# Nanobody variants against TetD

The target is the transposon Tn10 TetD protein of Escherichia coli.

Target sequence: MYIEQHSRYQNKANNIQLEYDDRQFHTTVIKDVLLWIEHNLDQSLLLDDVANKAGYTKWYFQRLFKKVTGVTLASYIRARRLTKAAVELRLTKKTILEIALKYQFDSQQSFTRRFKYIFKVTPSYYRRNKLWELEAMH

Starting nanobody, numbered sequentially rather than by an antibody scheme: EVQLVESGGGLVQPGGSLTLSCAASGFTFSDYRMAWYRQAPGKKRELVAFILYMGSEGYMDSVKGRFTISRDNAKNSVYLQMNSLRAEDTAVYYCAARRRNREPSSWGQGTLVTVSS

Predicted structure:
């Protein structure tokens, strides 16, 4: 108890200054990474590469990313890719396969499964029902 | 070899403004985090502001709202716009570059800012 409390006090004094500056810095780094991810969703975004870009070890980066964003890096990237894909389904004539491969899904089948889990309909159905959404809005 | 050259320092009255510039060479500028530090006589060097790869920035509490850091990757330059200057802002200002958190910073020679009536 005394040893732990004494160590915590010494660490707290140094960590308050370092933690305050480090917390602001680390949070800012994650914000910067989110901007980079957004501009690179159609590129490979492997954990090792993202962590290295951010200047951290893989394990520290995963913990920091989840602490700041609330989700894992993989879940974040997948959600953003599916959102971008949904936009492209409505705004372009690209095939479902082209969109799936653009956003780094292994196959159309894998893309369709993940898309349906989030949007509750297949990509093809989602694309076709633009008029449904407008009419439903009244 | 990383080289950083600060400029724009000088004498200014309280409430005045200055823009510091830092020209960088000898490295891939867009891969580096940039920062401004300052050191007043008899005091330790302290972080003032930093700017990351995609332009995210941070400031010490004492300069928030008065100072703005920016970078121009095309000109390999980082800037510090200092407004509402106070006597306590008097210091030598240093530009610093760091590639990764655990790598040592590279430093410029410094530029003196004096805020005096």
């Amino acid at each position: 108890m005394y040893i732990e409390q004494h160590s915590r006090y010494q660490n707290k004094a140094n960590n308050i200054q370092l933690e305050y500056d480090d917390r602001q810095f680390h949070t800012t780094v994650i914000k910067d990474v989110l901007l980079w991810i957004e501009h690179n969703l159609d590129q490979s975004l492997l954990l090792d590469d993202v962590a290295n870009k951010a200047g951290y070890t893989k394990w520290y980066f995963q913990r920091l990313f989840k602490k700041v964003t609330g989700v894992t890096l993989a879940s974040y990237i997948r959600a953003r890719r599916l959102t971008k894909a949904a936009v492209e389904l409505r705004l372009t004539k690209k095939t479902i396969l082209e969109i799936a491969l653009k956003y780094q899904f292994d196959s159309q089948q894998s893309f369709t499964r993940r898309f349906k889990y989030i949007f509750k309909v297949t990509p093809s159905y989602y694309r076709r029902n633009k008029l449904w959404e407008l009419e439903a809005m009244h | 070899e990383v080289q950083l050259v600060e400029s724009g320092g000088g004498l200014v009255q309280p409430g005045g403004s200055l823009t510091l510039s830092c020209a960088a060479s000898g490295f891939t500028f867009s891969d580096y985090r940039m920062a401004w530090y300052r050191q007043a006589p008899g005091k330790k060097r302290e972080l003032v502001a930093f700017i990351l790869y995609m332009g995210s920035e941070g400031y010490m509490d004492s300069v928030k709202g008065r100072f703005t850091i920016s970078r121009d990757n095309a000109k390999n330059s980082v800037y510090l716009q200092m407004n509402s200057l106070r006597a306590e802002d008097t210091a030598v200002y240093y530009c610093a570059a760091r590639r990764r958190n655990r790598e040592p910073s590279s430093w410029g020679q410094g530029t003196l800012v004096t805020v005096s009536s």

Nothing here is measured; every structure and every effect on binding is a prediction.

## 1. R33I/Y53P

The binder's Arg33, in CDR1, rests on target Phe25 and hydrogen-bonds to the backbone of target Ala54. Its Tyr53, in CDR2, meets target Lys53. True or false: R33I/Y53P costs the binder some binding?

Result: True, predicted binding falls, and the starting design remains the incumbent. No reliable binding arrangement emerges to show which change is responsible.

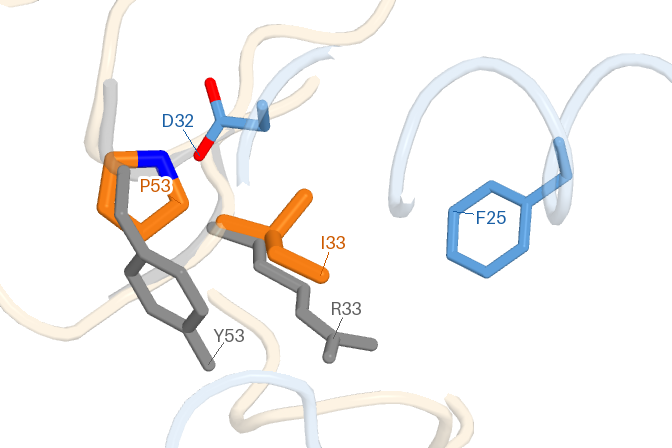
R33I/Y53P near target Phe25 and Asp32, with the old binder overlaid on the new pose, old side chains gray, new ones orange and target residues blue. Only one of the repeated predictions is pictured each time, with dashes for its possible hydrogen bonds; only those that persist from model to model count as bonds in the text.

## 2. L52Y/M54S/N101F

In CDR2, Leu52 touches target Thr28, Val29 and Asp32, while Met54 touches target Asp32, Leu35 and Trp36. CDR3's Asn101 meets target Phe25 and Tyr56. What happens to binding with L52Y/M54S/N101F?

Result: Predicted binding deteriorates sharply. The binder cannot be placed with confidence, and any of the changes could be the cause.

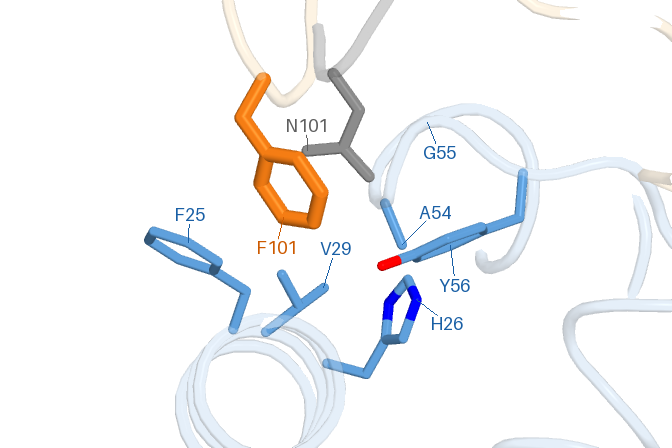
N101F with target Phe25, His26, Val29 and Tyr56.

## 3. M54S

Besides packing against the target helix, binder Met54 hydrogen-bonds through its backbone to target Asp32. Does M54S alone bind more tightly than the incumbent?

Result: No, it is predicted to bind far less tightly, without a convincing complex. Serine could still make the backbone bond, so the likely loss is hydrophobic contact with target Leu35 and Trp36.

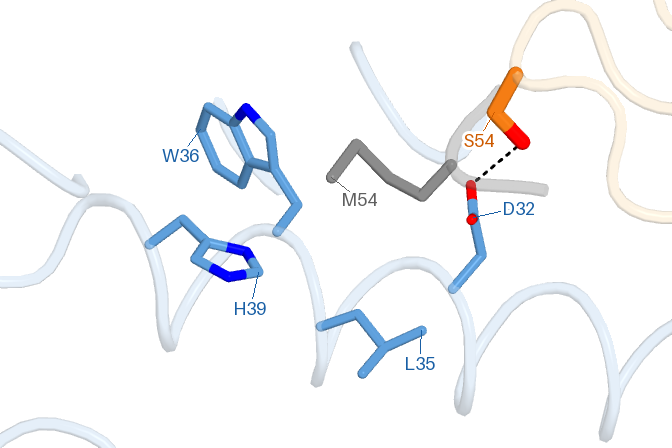
M54S with target Asp32, Leu35, Trp36 and His39.

## 4. R33I/Y53Q/N101F

Binder Arg33 and Asn101 share target Phe25 and hydrogen-bond to target Ala54 and Tyr56, respectively; binder Tyr53 meets target Lys53. True or false: R33I/Y53Q/N101F weakens binding?

Result: False; computed binding is retained, and the incumbent stays. The new Ile33 has no lasting contact, but Gln53 makes a backbone hydrogen bond with target Asp32 and Phe101 lies against target Phe25 and Tyr56. Gains may offset losses.

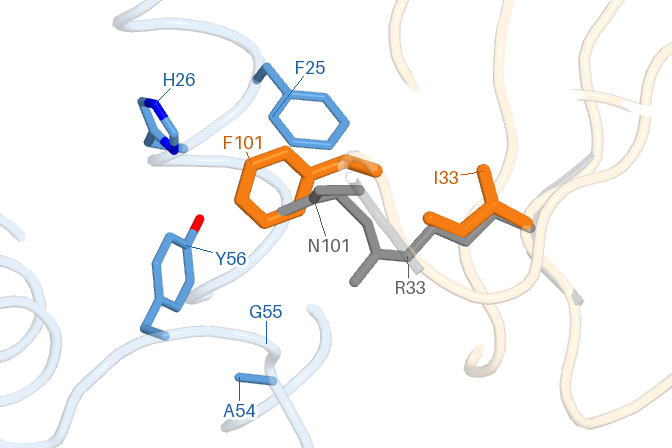
N101F and R33I near target Phe25, Ala54 and Tyr56, with the old binder overlaid.

## 5. R33K/R100Y/R102Y

Binder Arg33 contacts target Phe25 and Ala54. In CDR3, Arg100 hydrogen-bonds to target Asn52, and Arg102 grazes target Thr57. How does binding respond to R33K/R100Y/R102Y?

Result: Predicted binding stays about level, so nothing is kept. In a shifted pose, binder Lys33 meets target Phe25 and Val29, Tyr100 only brushes target Gly55, and Tyr102 finds no steady partner. New framework contacts may balance those lost from CDR2.

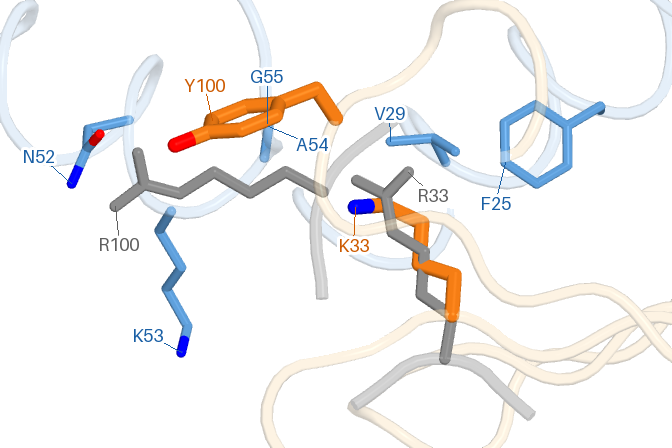
R33K and R100Y with target Phe25, Val29, Asn52 and Gly55.

## 6. Y53P/E57T

In CDR2, Tyr53 leans on target Lys53, and Glu57 skims target Thr28. Does Y53P/E57T bind more tightly than the incumbent?

Result: No, modelled binding is probably weaker. The binder moves, its Pro53 and Thr57 scarcely reaching target Asp32 and Thr28, respectively. Perhaps nothing here replaces the tyrosine's contact.

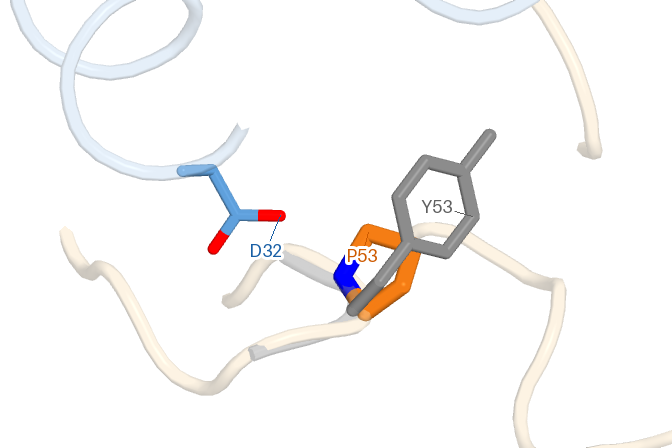
Y53P near target Asp32, with the old binder overlaid.

## 7. L52M/Y53P

Binder Leu52 sits against target Thr28, Val29 and Asp32, and binder Tyr53 against target Lys53. True or false: L52M/Y53P sacrifices some binding?

Result: False; predicted binding improves, making this the incumbent. The pose shifts, and binder Met52 adds target Phe25 to leucine's contacts, while Pro53 grazes target Asp32. Flexible methionine may fit the helix better, though neither change is tested alone.

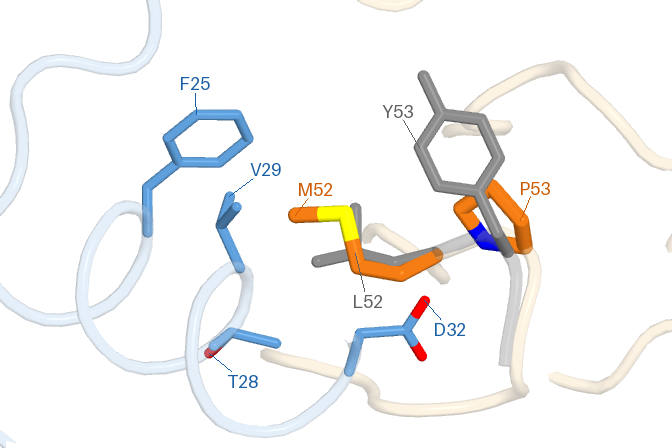
L52M/Y53P near target Phe25, Thr28, Val29 and Asp32, with the old binder overlaid.

## 8. R33I/E57T/G58A

Binder Arg33 hydrogen-bonds to target Ala54, while CDR2's Glu57 and Gly58 lightly touch target Thr28 and Gln24, respectively. What happens to binding with R33I/E57T/G58A?

Result: It is expected to stay about level, and the incumbent stands. The repositioned binder sets Ile33 on target Phe25 and Ala58 on target Tyr20 and Gln24, possibly compensating for the lost hydrogen bond.

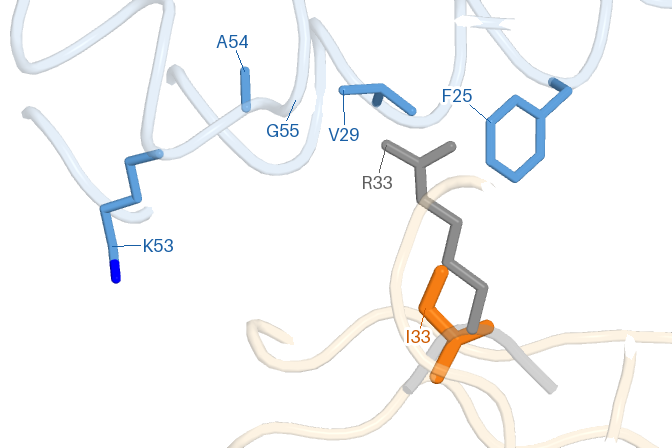
R33I with target Phe25, Val29 and Ala54.

## 9. G58A/P104V/S105L

Binder Gly58 just reaches target Gln24; CDR3's Pro104 and Ser105 have no regular partners. Does G58A/P104V/S105L bind more tightly than the incumbent?

Result: Yes, slightly, by prediction, and all three changes are carried forward. After a shift, binder Ala58 meets target Phe25 and Thr28, and framework Met60 also reaches that phenylalanine. The added methyl may improve packing, but Val104 and Leu105 could act indirectly on CDR3's shape.

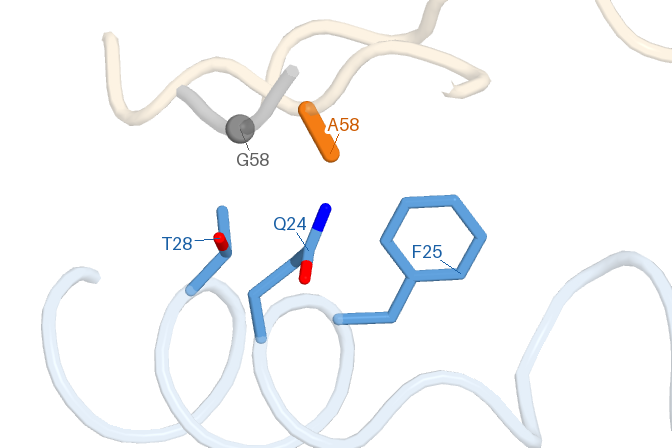
G58A with target Gln24, Phe25 and Thr28.

## 10. M52V/R100T/N101I

Binder Met52 now covers target Val29 and Asp32, while Arg100 meets target Asn52 and Asn101 meets target Gly55. True or false: M52V/R100T/N101I costs binding?

Result: True, and the predicted loss is large. No dependable pose remains. All three replacements branch close to the backbone, which might restrict the loops.

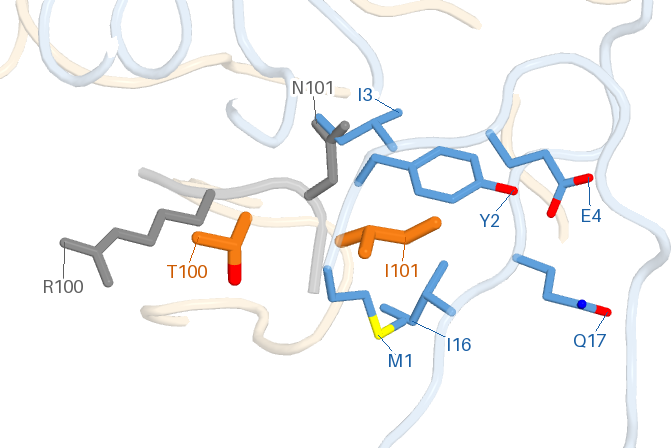
N101I and R100T near target Tyr2, Ile3, Ile16 and Gln17, with the old binder overlaid.

## 11. M52R/R98L/N101F

Binder Met52 touches target Val29 and Asp32. In CDR3, Arg98 forms a salt bridge with target Glu19, and Asn101 touches target Gly55. What does M52R/R98L/N101F do to binding?

Result: Computed binding deteriorates greatly, and the binder's placement is uncertain. Putting charge beside a valine and removing a salt bridge are both plausible costs.

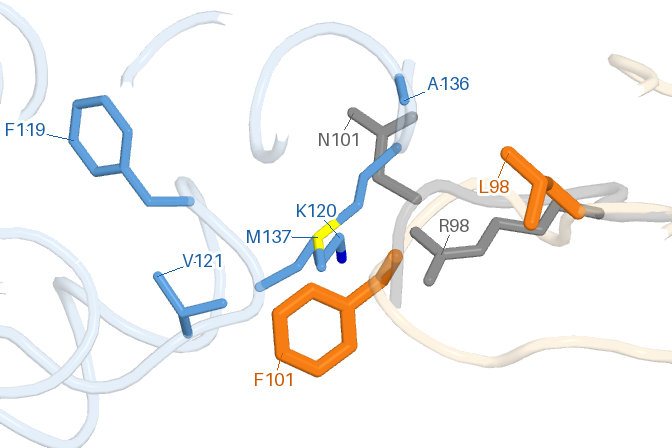
N101F and R98L near target Phe119, Lys120 and Val121, with the old binder overlaid.

## 12. S56T

CDR2's Ser56 holds target Asp32 through backbone and side-chain hydrogen bonds. Does S56T bind more tightly than the incumbent?

Result: No, about as tightly in the prediction, so serine stays. Binder Thr56 still bonds to target Asp32 and also touches target Thr28. The shared hydroxyl probably explains the tolerance.

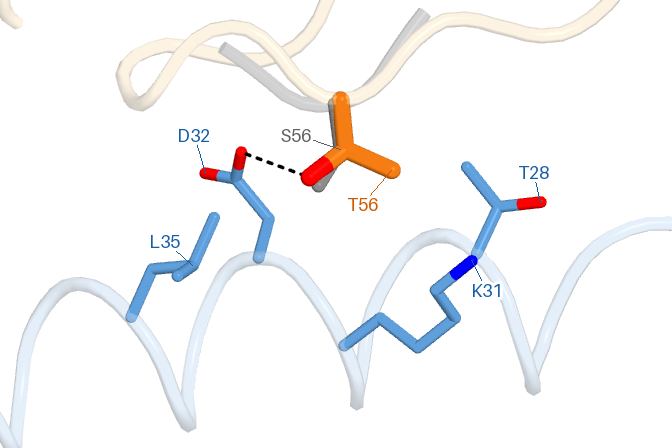
S56T with target Thr28, Lys31, Asp32 and Leu35.

## 13. R33E/N101V

Binder Arg33 now only skims target Val29 and Ala54, and Asn101 rests on target Gly55. True or false: R33E/N101V gives up some binding?

Result: True, predicted binding drops. In a displaced pose, binder Glu33 grazes target Tyr20 and Phe25, Val101 meets target Tyr2, and Ala58 loses its packing. The charge reversal may suit this aspartate-bearing surface poorly.

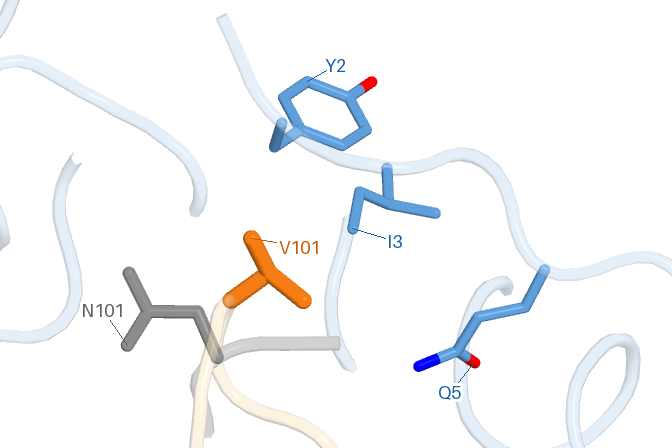
N101V near target Tyr2, Ile3 and Gln5, with the old binder overlaid.

## 14. R100Y

CDR3's Arg100 lies against target Asn52. What happens to binding with R100Y alone?

Result: Predicted binding improves, and this variant becomes the incumbent. The pose adjusts, with binder Tyr100 hydrogen-bonding to target Asp32 and nestling against target Val33, Lys53 and Ala54. Its loop neighbours gain hydrogen bonds too. A ring tipped with a hydroxyl seems to suit this partly nonpolar site. Variant 5 includes the same change without these contacts or a gain, so the surrounding sequence probably matters.

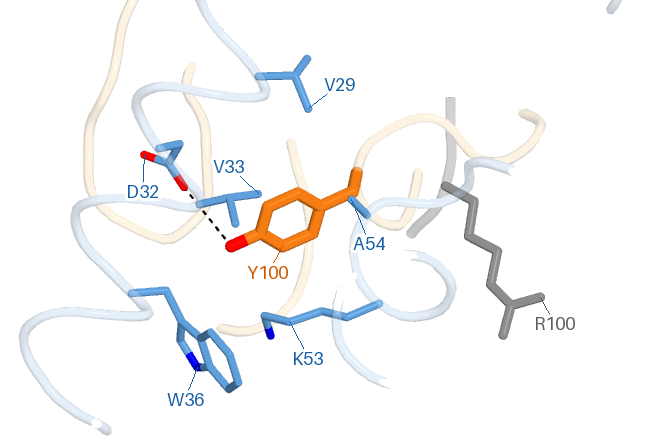
R100Y near target Asp32, Val33, Lys53 and Ala54, with the old binder overlaid.

## 15. A58N/Y100R/E103N

Binder Ala58 meets target Phe25 and Thr28, Tyr100 bonds to target Asp32, and Glu103 brushes target Asn15. Does A58N/Y100R/E103N bind more tightly than the incumbent?

Result: No, modelled binding is far weaker, with no trustworthy pose. Undoing the tyrosine gain probably contributes, and the other changes may add to the cost.

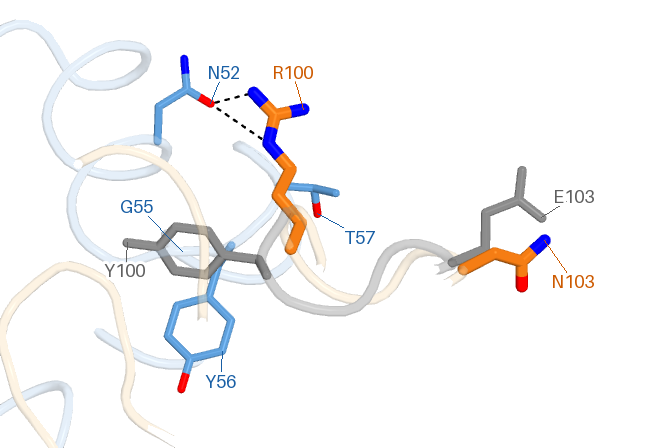
Y100R and E103N near target Asn52, Gly55, Tyr56 and Thr57, with the old binder overlaid.

## 16. N101V

Binder Asn101 touches target Gly55 and Tyr56 and bonds backbone to backbone with target Ala54. True or false: N101V weakens binding?

Result: False; predicted binding is retained, though the change is not adopted. Valine keeps those contacts and adds target Asp22 and Val29, while framework contacts with target Leu18 lapse. The backbone bond probably matters more than asparagine's amide.

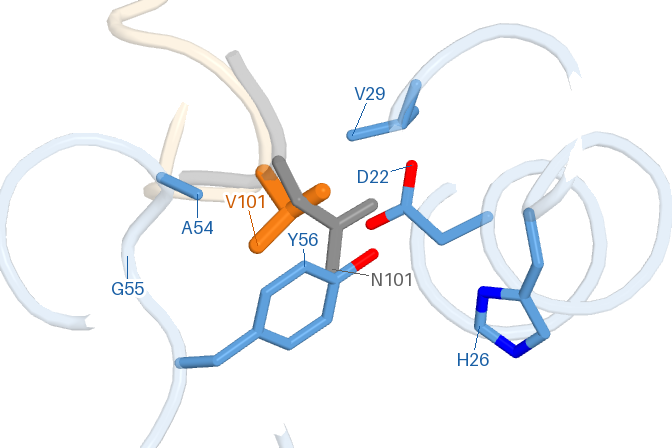
N101V with target Asp22, Val29, Ala54, Gly55 and Tyr56.

## 17. A58L/R102N/E103H

Binder Ala58 fits against target Phe25 and Thr28, Arg102 hydrogen-bonds to target Asn52, and Glu103 grazes target Asn15. How does binding fare with A58L/R102N/E103H?

Result: It is predicted to deteriorate. The binder shifts, bringing Leu58 to target Tyr20 and Phe25, and Asn102 to target Tyr9 and Ala13, with His103 unengaged. Leucine's bulk or the lost arginine bonds could be responsible.

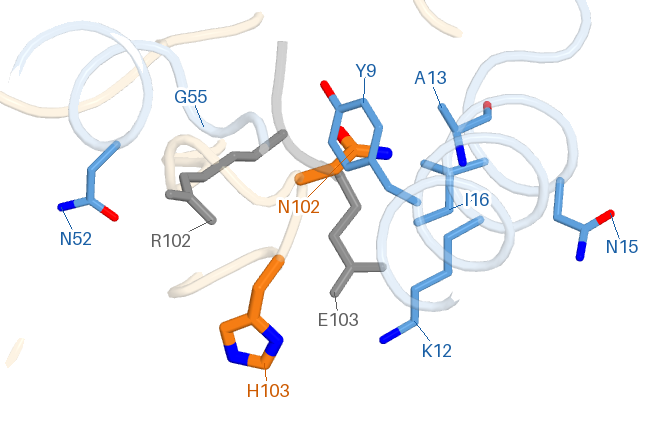
R102N and E103H with target Tyr9, Ala13, Asn15 and Asn52.

## 18. M52K/Y100H

Binder Met52 and Tyr100 both contact target Asp32, and they cover target Val29 and Val33, respectively. Does M52K/Y100H bind more tightly than the incumbent?

Result: No, it is expected to bind far less tightly, and no credible complex forms. Lysine may disrupt nonpolar packing, and histidine may be too short to replace tyrosine.

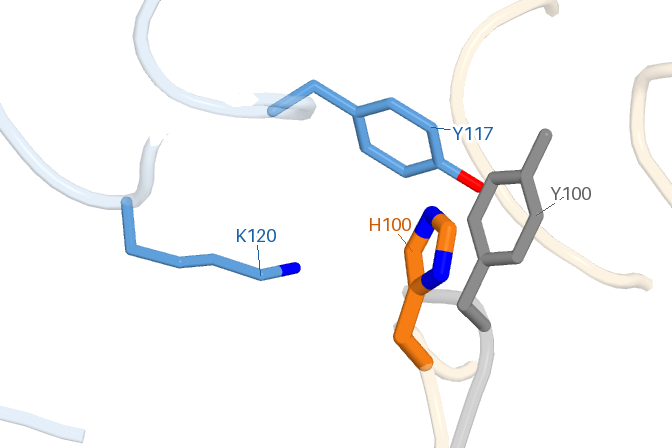
Y100H near target Tyr117 and Lys120, with the old binder overlaid.

## What does TetD want from a binder?

The best design is variant 14, carrying L52M/Y53P/G58A/R100Y/P104V/S105L. It is predicted to bind far better than the starting nanobody, with moderate confidence in its interface.

Final sequence: EVQLVESGGGLVQPGGSLTLSCAASGFTFSDYRMAWYRQAPGKKRELVAFIMPMGSEAYMDSVKGRFTISRDNAKNSVYLQMNSLRAEDTAVYYCAARRYNREVLSWGQGTLVTVSS

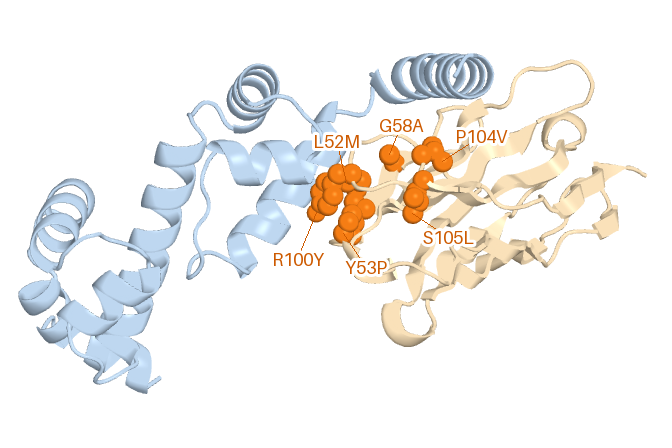
The final complex, with the target pale blue, the binder pale orange and side chains that differ from the start as orange spheres.

The predictions favor a binder that surrounds target Asp32 with hydrogen bonds and covers the nonpolar surface beside it. The bonds come from the CDR2 backbone at positions 54 to 56, a serine or threonine hydroxyl at 56, and CDR3's Tyr100. Single changes give the firmest support to a long hydrophobic methionine at binder position 54, against target Leu35 and Trp36, and to tyrosine at 100, against target Val33, Lys53 and Ala54.

Combined changes suggest, less directly, keeping the binder's flexible Met52 over target Val29, small Ala58 beside target Phe25 and Thr28, and hydrogen-bonding Arg102 at target Asn52. In the final model, binder Arg33 and Arg98 pair with target Asp22, and hydrophobic framework residues cover target Leu18 and Phe25. Binder position 101 accepts asparagine or valine.

The predictions argue most clearly against shrinking binder Met54 to serine or returning Tyr100 to arginine. Charge at binder position 52, an acid at 33 and larger side chains at 58 also look unfavorable, though each appears only alongside other changes.